# Mutating an antibody Fv against a RelE/StbE mRNA interferase

The starting design was an antibody Fv set against strands and loops of a Streptosporangiales RelE/StbE mRNA interferase, possibly just one domain of it. All structures were computer models, and all binding effects were predicted from them, not measured.

Target: MSFHLEWERLARQAYDQIPPDKRLPVADAVIKLMIEGIPDAAEPGEDGRWSIRAGEYILVFVEHELDIYLIAIEAA

Starting Fv: VH: EVQLQQSGAELVKPGASVKLSCTASGFTSIYNNSHWVKQRPEQGLEWIGRINWRNGNTKYDPKFQGKATITADTSSNAAYLQLSSLTSEDTAVYFCARDLSRDDYWGQGTLVTVSS VL: DIVLTQSPASLAVSLGQRATISCRASESLLYKGLNYLHWYQQKPGQPPKLLIYRVSTLQSGIPTRFSGSGSRTDFTLTINPVEADDVATYYCQQSKSVRWAFGGGTKLEIK

Predicted starting complex, target first:
Amino acid sequence: MSFHLEWERLARQAYDQIPPDKRLPVADAVIKLMIEGIPDAAEPGEDGRWSIRAGEYILVFVEHELDIYLIAIEAA
Amino acid sequence: EVQLQQSGAELVKPGASVKLSCTASGFTSIYNNSHWVKQRPEQGLEWIGRINWRNGNTKYDPKFQGKATITADTSSNAAYLQLSSLTSEDTAVYFCARDLSRDDYWGQGTLVTVSS
Amino acid sequence: DIVLTQSPASLAVSLGQRATISCRASESLLYKGLNYLHWYQQKPGQPPKLLIYRVSTLQSGIPTRFSGSGSRTDFTLTINPVEADDVATYYCQQSKSVRWAFGGGTKLEIK
Repeated sequence: MSFHLEWERLARQAYDQIPPDKRLPVADAVIKLMIEGIPDAAEPGEDGRWSIRAGEYILVFVEHELDIYLIAIEAA
Repeated sequence: EVQLQQSGAELVKPGASVKLSCTASGFTSIYNNSHWVKQRPEQGLEWIGRINWRNGNTKYDPKFQGKATITADTSSNAAYLQLSSLTSEDTAVYFCARDLSRDDYWGQGTLVTVSS
Repeated sequence: DIVLTQSPASLAVSLGQRATISCRASESLLYKGLNYLHWYQQKPGQPPKLLIYRVSTLQSGIPTRFSGSGSRTDFTLTINPVEADDVATYYCQQSKSVRWAFGGGTKLEIK
């Protein structure tokens, strides 16, 4: 019932550096991507990238062949 | 601005091979596919196959297995379609397309005419 | 292989009226809560142009008089009201498998 989501290496590393008490908004946003796919409010970027804000962070992702690739997590 | 530029029209003899190109500008992501689509005169769209830019894998419609070979070159940002053992049934316009997220981009098409 | 069957093959509609085009899939296009059925417009001498992504999402720049509906195996493209610029052939296309498939097309003409 959800999209397959792959964590690219840099995105996983960035997540692991987030203080545990600040991870929940990011985790919630990832779950929503898996359940709902790319939201209409997502901000378009270069080369088919999309971004959404999750707490103090920006998630950068793409959709490819029915999978979502989380390619970066950036400070907002 | 993303643009797909296809190579020029081809007039070829039966039995020959032809290699068509589709070069993207303004577009460098690997999270996409290049598709090739055939359209015979006044006919519908037929999917030939695609190459996945992230992993290089190809998939073909069984109808085109052995007829078509799809390749891609990351250094030139170009996809290619090679058609072998051409017959009059291969006379068509060939489109390339790259799908990306919720959007896609199409080339202008290349006419291949197979005539003796 | 997933087969898409469009009807009608051709359609003549008066300016200002509603056009309805049907697409039926040989198997469900539902995947993880979303239906992977898309609509394209093609005018003579031009490449196909994506109108509607995943049943009902209009592409940027596509007028709201184009709409889509349906689920699983039965899908509809509606053009209301039809304008002269809409003379074209319309195709449904599926991407649920990594292999695309197109419907046979529906040629829309002004009556």

Numbering is sequential along each chain, and residues without a chain label belong to the target.

Heavy-chain Y31 lay across V62, H64, Y69 and I71 and hydrogen-bonded to E8. Heavy-chain N33, R50 and N52 made polar contacts with E65, while heavy-chain CDR3 reached I38, D47, G48 and W50. Light-chain CDR1 covered the target's N-terminus and L66, and light-chain R54 formed a salt bridge with E63.

## Heavy-chain N33->S + light-chain K32->R

This mutant was computed to be favorable and became the baseline. The smaller serine gave up packing on H64 and E65 but still hydrogen-bonded to both, adding a backbone bond to H64 as heavy-chain N32 lost one. The arginine stayed against M1, S2 and F3, shifting its hydrogen bond from the S2 backbone to that of M1. Either mutation could have supplied the gain.

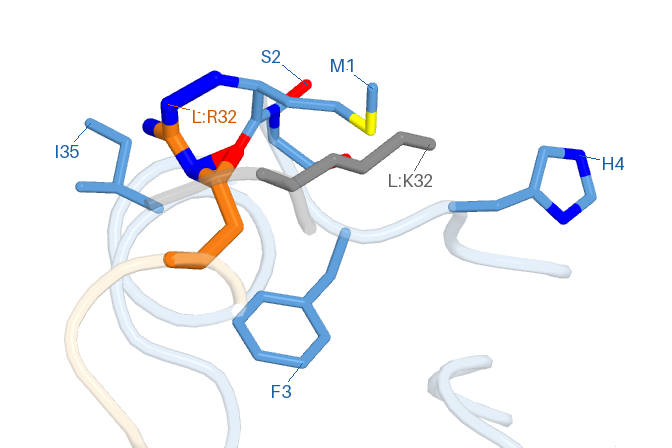
Light-chain K32->R near M1, S2 and F3, with the old side chain gray, the new one orange and target residues blue. Here and below, any dashes link polar atoms that lie close in one sampled model; the text goes by what most predictions agree on, which may be fewer bonds.

## Heavy-chain S29->N + heavy-chain R50->F

The pair was expected to hurt badly, and no reliable pose emerged. The serine had only grazed D47, whereas the arginine had formed a salt bridge with E65. Phenylalanine cannot pair with a carboxylate, though its bulk or the new asparagine could also have been responsible.

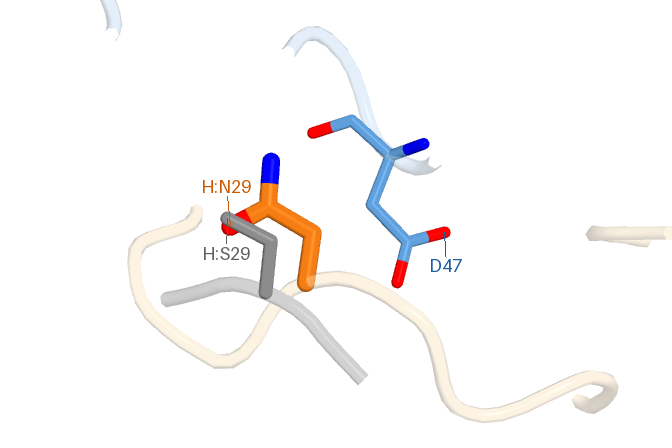
Heavy-chain S29->N near D47, overlaid on the baseline pose.

## Heavy-chain S33->G + heavy-chain L100->Y

By the model, this mutant was far less likely to bind, and its placement was uncertain. Glycine removed a hydroxyl beside H64 and E65, and tyrosine may have been too large where leucine had rested on D47 and G48.

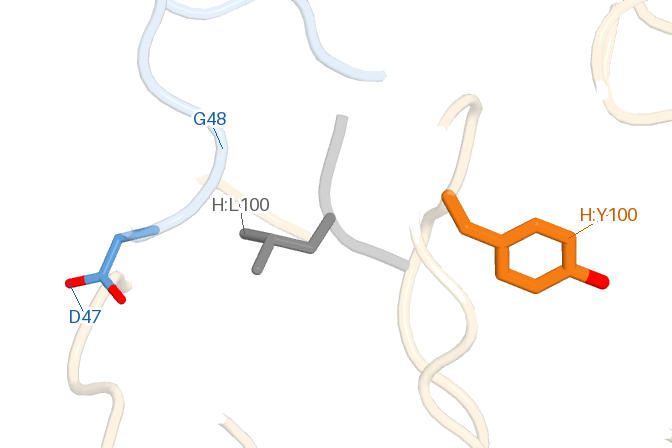
Heavy-chain L100->Y near D47 and G48, overlaid on the baseline pose.

## Light-chain R32->S + light-chain V98->I

These mutations were computed to be strongly unfavorable, leaving no dependable pose. Serine probably lacked the reach of arginine along M1, S2 and F3. The valine had hardly met E65, so its contacts said little about isoleucine.

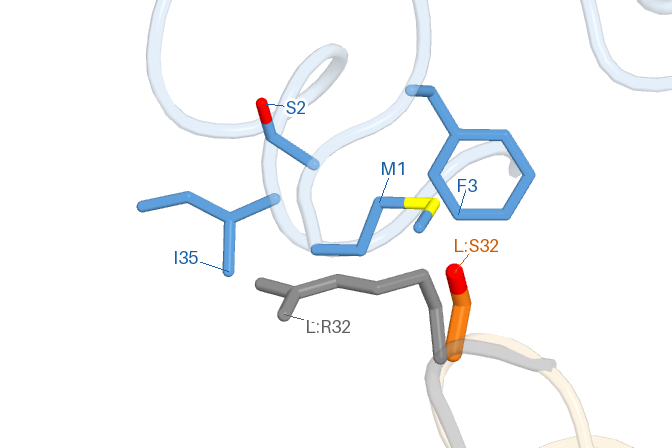
Light-chain R32->S near M1, S2 and F3, overlaid on the baseline pose.

## Light-chain R32->Y + light-chain L34->V

This combination was expected to hurt, and the model could not place it with confidence. Tyrosine offered bulk without arginine's flexibility or charge, while valine shortened a side chain that had only just reached F3.

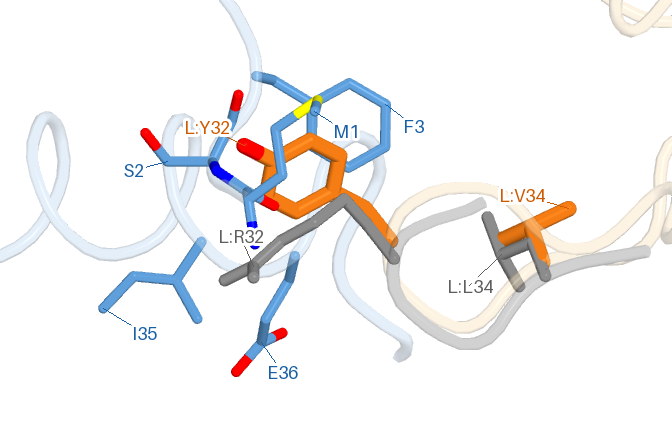
Light-chain R32->Y + L34->V near M1, S2 and F3, overlaid on the baseline pose.

## Heavy-chain T28->R + light-chain Y36->Q + light-chain V98->P

The triple mutant was more likely to bind, by the model, and became the baseline. The arginine held D47 through a backbone hydrogen bond, so its charge was not clearly involved. Glutamine mostly withdrew from L66, and proline settled against E65.

Elsewhere, heavy-chain F27 came to rest on D47, and heavy-chain N52 lost its bond to E65. Heavy-chain S101 traded its bond to W50 for bonds to the E63 backbone. That pairing with a strand may have outweighed the losses.

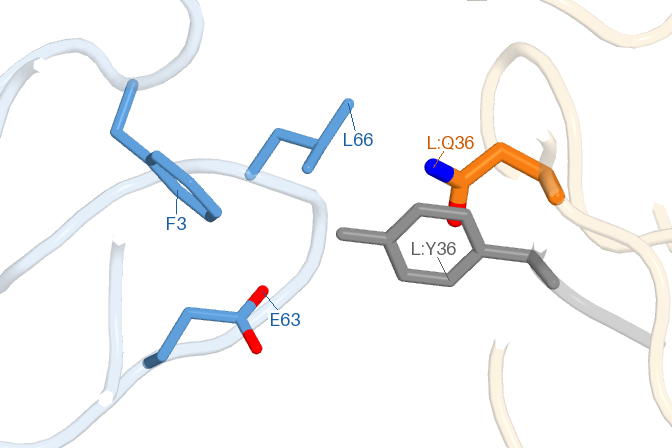
Light-chain Y36->Q near F3, E63 and L66.

## Heavy-chain S33->Y + light-chain R54->F

The model made this pair far less likely to bind and found no trustworthy pose. Tyrosine may have crowded the spot where serine had bonded to H64 and E65. Phenylalanine might have preserved the arginine's packing on F3, but never its salt bridge with E63.

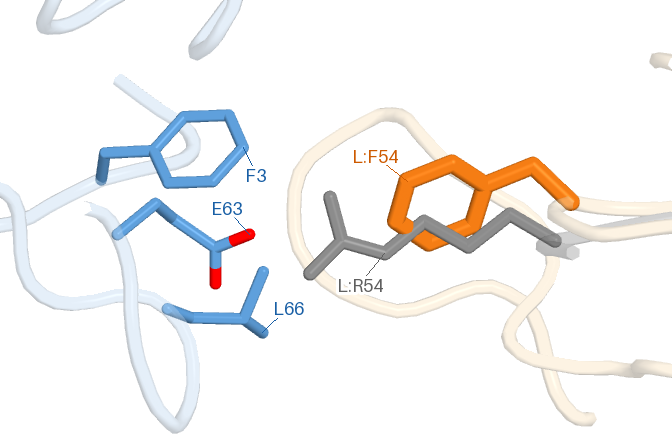
Light-chain R54->F near F3, E63 and L66, overlaid on the baseline pose.

## Heavy-chain F27->G + heavy-chain S29->Y

This mutant was computed to be unfavorable. Tyrosine went well beyond the serine's faint contact, packing against D47 and V62 and bonding to the D47 backbone. However, glycine lost the phenylalanine's contact with D47, heavy-chain R28 lost its bond there, and some light-chain packing on S2 and F3 disappeared. The new contacts apparently could not compensate.

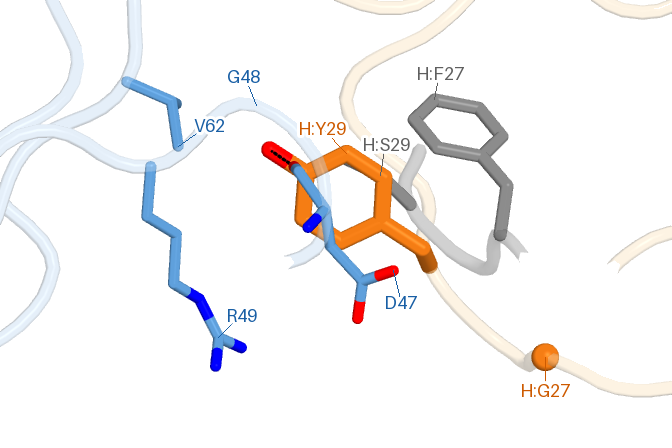
Heavy-chain F27->G + S29->Y near D47, G48 and V62.

## Heavy-chain Y31->H + heavy-chain S101->T

Although conservative, these mutations were expected to hurt considerably. Histidine kept the tyrosine's bond to E8 and its contacts with V62, Y69 and I71, but no longer packed on E8. Threonine gained packing on I38 and W50 while losing the backbone-to-backbone bond with E63. Heavy-chain R54 also lost a salt bridge with E8, and light-chain packing on S2 and F3 thinned, so several small losses may have added up.

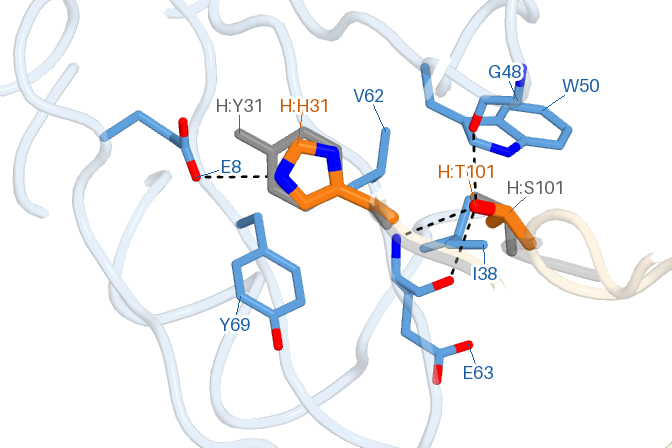
Heavy-chain Y31->H + S101->T near E8, W50, V62, E63 and Y69.

## Heavy-chain N32->S + heavy-chain N52->I

The pair was expected to help and was carried forward. Both positions were marginal before and after, the first near H64 and the second near E65. The contacts did not explain the gain, though heavy-chain R50 lost its salt bridge with E65, suggesting that the bridge was dispensable here.

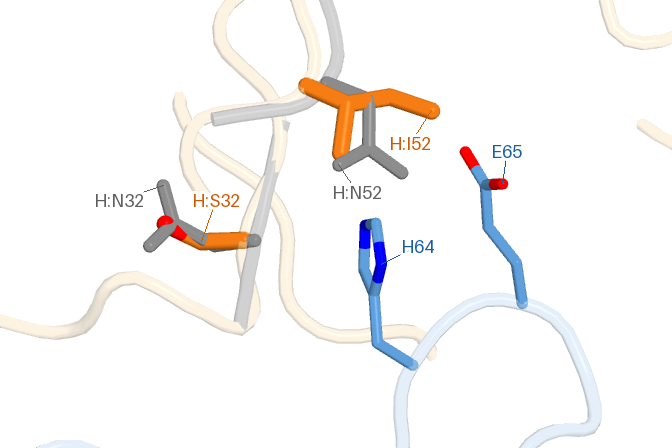
Heavy-chain N32->S + N52->I near H64 and E65.

## Heavy-chain F27->L + heavy-chain R28->F

Binding was much less likely for this mutant, by the model. Both old residues had engaged D47, and neither replacement kept steady contact with the target. Heavy-chain R102 also left I38 and light-chain R54 left F3, perhaps because a looser hold on D47 unsettled the wider interface.

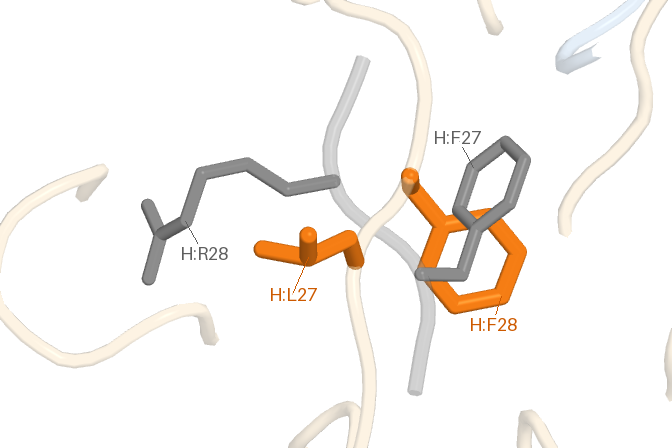
Heavy-chain F27->L + R28->F, with the old binder overlaid on the new pose and no target residue close enough to draw.

## Heavy-chain D99->H + light-chain L58->P

Computed to be favorable, this mutant became the baseline. Histidine only brushed H64, as aspartate had, and the light-chain position made no steady contact either way. Heavy-chain S33 and I52 gained packing on H64, as did heavy-chain L100 on V62, while light-chain R32 lost a bond to the L66 backbone. Removing a negative charge near the target's acidic residues may have allowed closer seating.

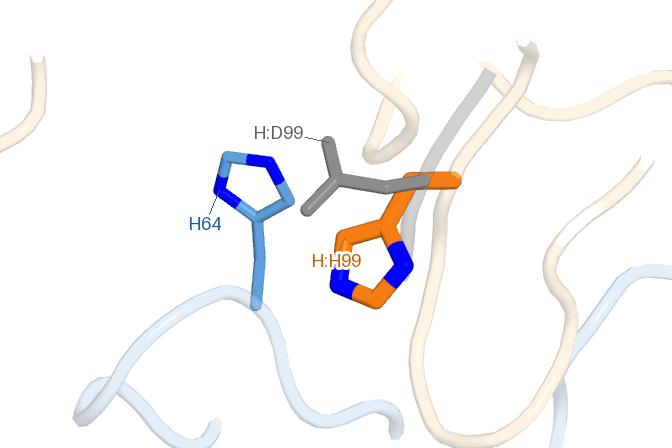
Heavy-chain D99->H near H64.

## Heavy-chain F27->L + light-chain R32->S + light-chain Y53->F

Together these were expected to hurt severely. Leucine again failed to hold D47. Serine touched S2 and F3 but lacked the arginine's backbone bond to S2 and its contact with L66. Phenylalanine removed the framework hydroxyl that had bonded to E63. Heavy-chain CDR3 also lost contacts with G48 and H64, and no single mutation could be blamed.

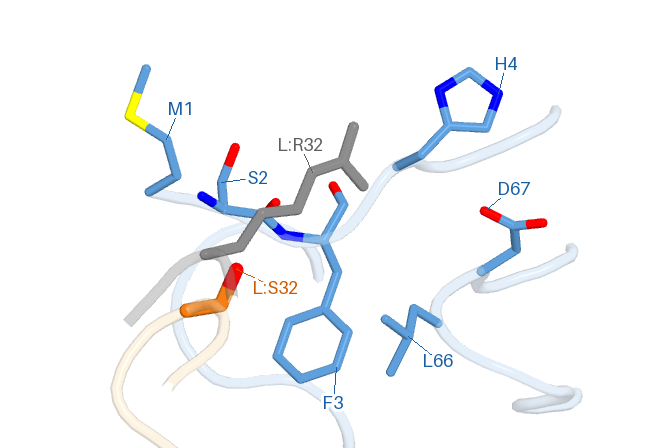
Light-chain R32->S near S2, F3 and L66.

## Heavy-chain Y31->R + heavy-chain L100->D

This mutant was computed to be highly unfavorable and adopted a different pose. Arginine left the tyrosine's site for F3, G37, I38 and a salt bridge with E63. Aspartate lay against M1, where leucine had covered G48, V62 and H64. Charged side chains probably suited the original, largely nonpolar patch poorly.

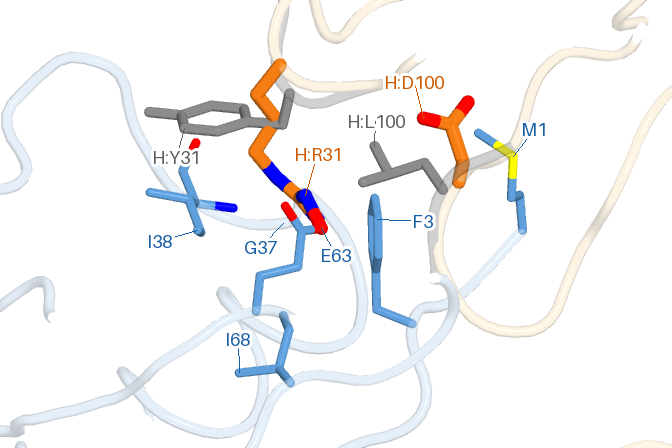
Heavy-chain Y31->R + L100->D near M1, F3, I38 and E63, with the old binder overlaid on the new pose.

## Heavy-chain R54->Y + heavy-chain H99->F

By the model, the pair was much less likely to bind, with no settled pose. The arginine had lain against Y69, and the histidine had skimmed H64. Losing a positive charge near E8 or adding bulk near H64 could have been the cause.

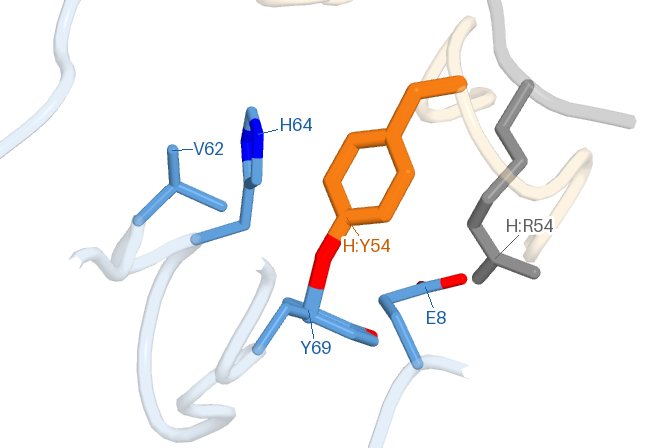
Heavy-chain R54->Y near E8 and Y69, overlaid on the baseline pose.

## Heavy-chain Y31->V + light-chain L34->N

A strongly unfavorable effect was computed, and the pose was unresolved. Valine could not replace the tyrosine's bond to E8 and was probably too short to span V62, Y69 and I71. Asparagine put a polar group where leucine had packed on S2 and F3.

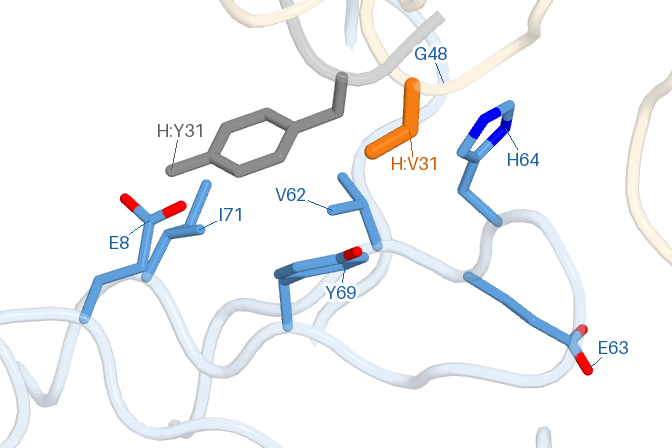
Heavy-chain Y31->V near E8, V62, Y69 and I71, overlaid on the baseline pose.

## Heavy-chain N57->D + light-chain Y31->S

These mutations were expected to help and were kept. The heavy-chain position had no steady target contact before or after. Serine retained little of the tyrosine's packing on L66, and heavy-chain I52 lost its packing on H64. The contacts offered no explanation for the gain.

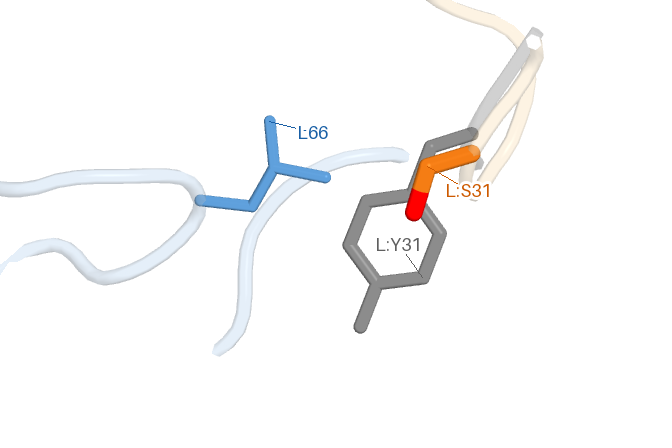
Light-chain Y31->S near L66.

## The final design and what the target wants

That last mutant was the best overall, with a confidently modelled interface, and was far more likely to bind than the start, by the model. It carried heavy-chain T28->R + N32->S + N33->S + N52->I + N57->D + D99->H and light-chain Y31->S + K32->R + Y36->Q + L58->P + V98->P.

Final Fv: VH: EVQLQQSGAELVKPGASVKLSCTASGFRSIYSSSHWVKQRPEQGLEWIGRIIWRNGDTKYDPKFQGKATITADTSSNAAYLQLSSLTSEDTAVYFCARHLSRDDYWGQGTLVTVSS VL: DIVLTQSPASLAVSLGQRATISCRASESLLSRGLNQLHWYQQKPGQPPKLLIYRVSTPQSGIPTRFSGSGSRTDFTLTINPVEADDVATYYCQQSKSPRWAFGGGTKLEIK

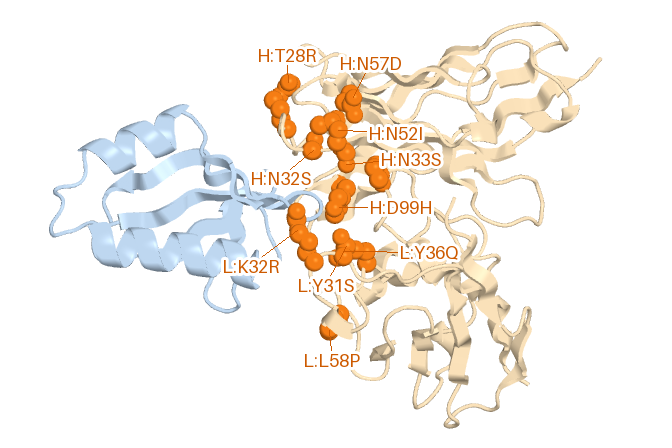
The final complex, with the target pale blue, the binder pale orange and side chains that differ from the start as orange spheres.

Mutations always came in groups, so preferences at single positions remain inferences. The predictions favored a hydrogen-bonding aromatic at heavy-chain Y31, spanning E8, V62, Y69 and I71, with nonpolar heavy-chain L100 alongside and heavy-chain R54 against Y69. They also favored heavy-chain F27 and R28 holding D47, small polar heavy-chain S33 at H64, and heavy-chain S101 pairing with the E63 backbone.

On the light chain, the preferred arrangement had long, basic light-chain R32 and nonpolar light-chain L34 along the target's N-terminus. The hydroxyl of light-chain Y53 and the charge of light-chain R54 served E63.

Aromatic packing on L66 and the salt bridge with E65 appeared dispensable. The predictions argued against charging the patch around V62, crowding H64, shortening the side chains at the N-terminus, or releasing D47 or E63.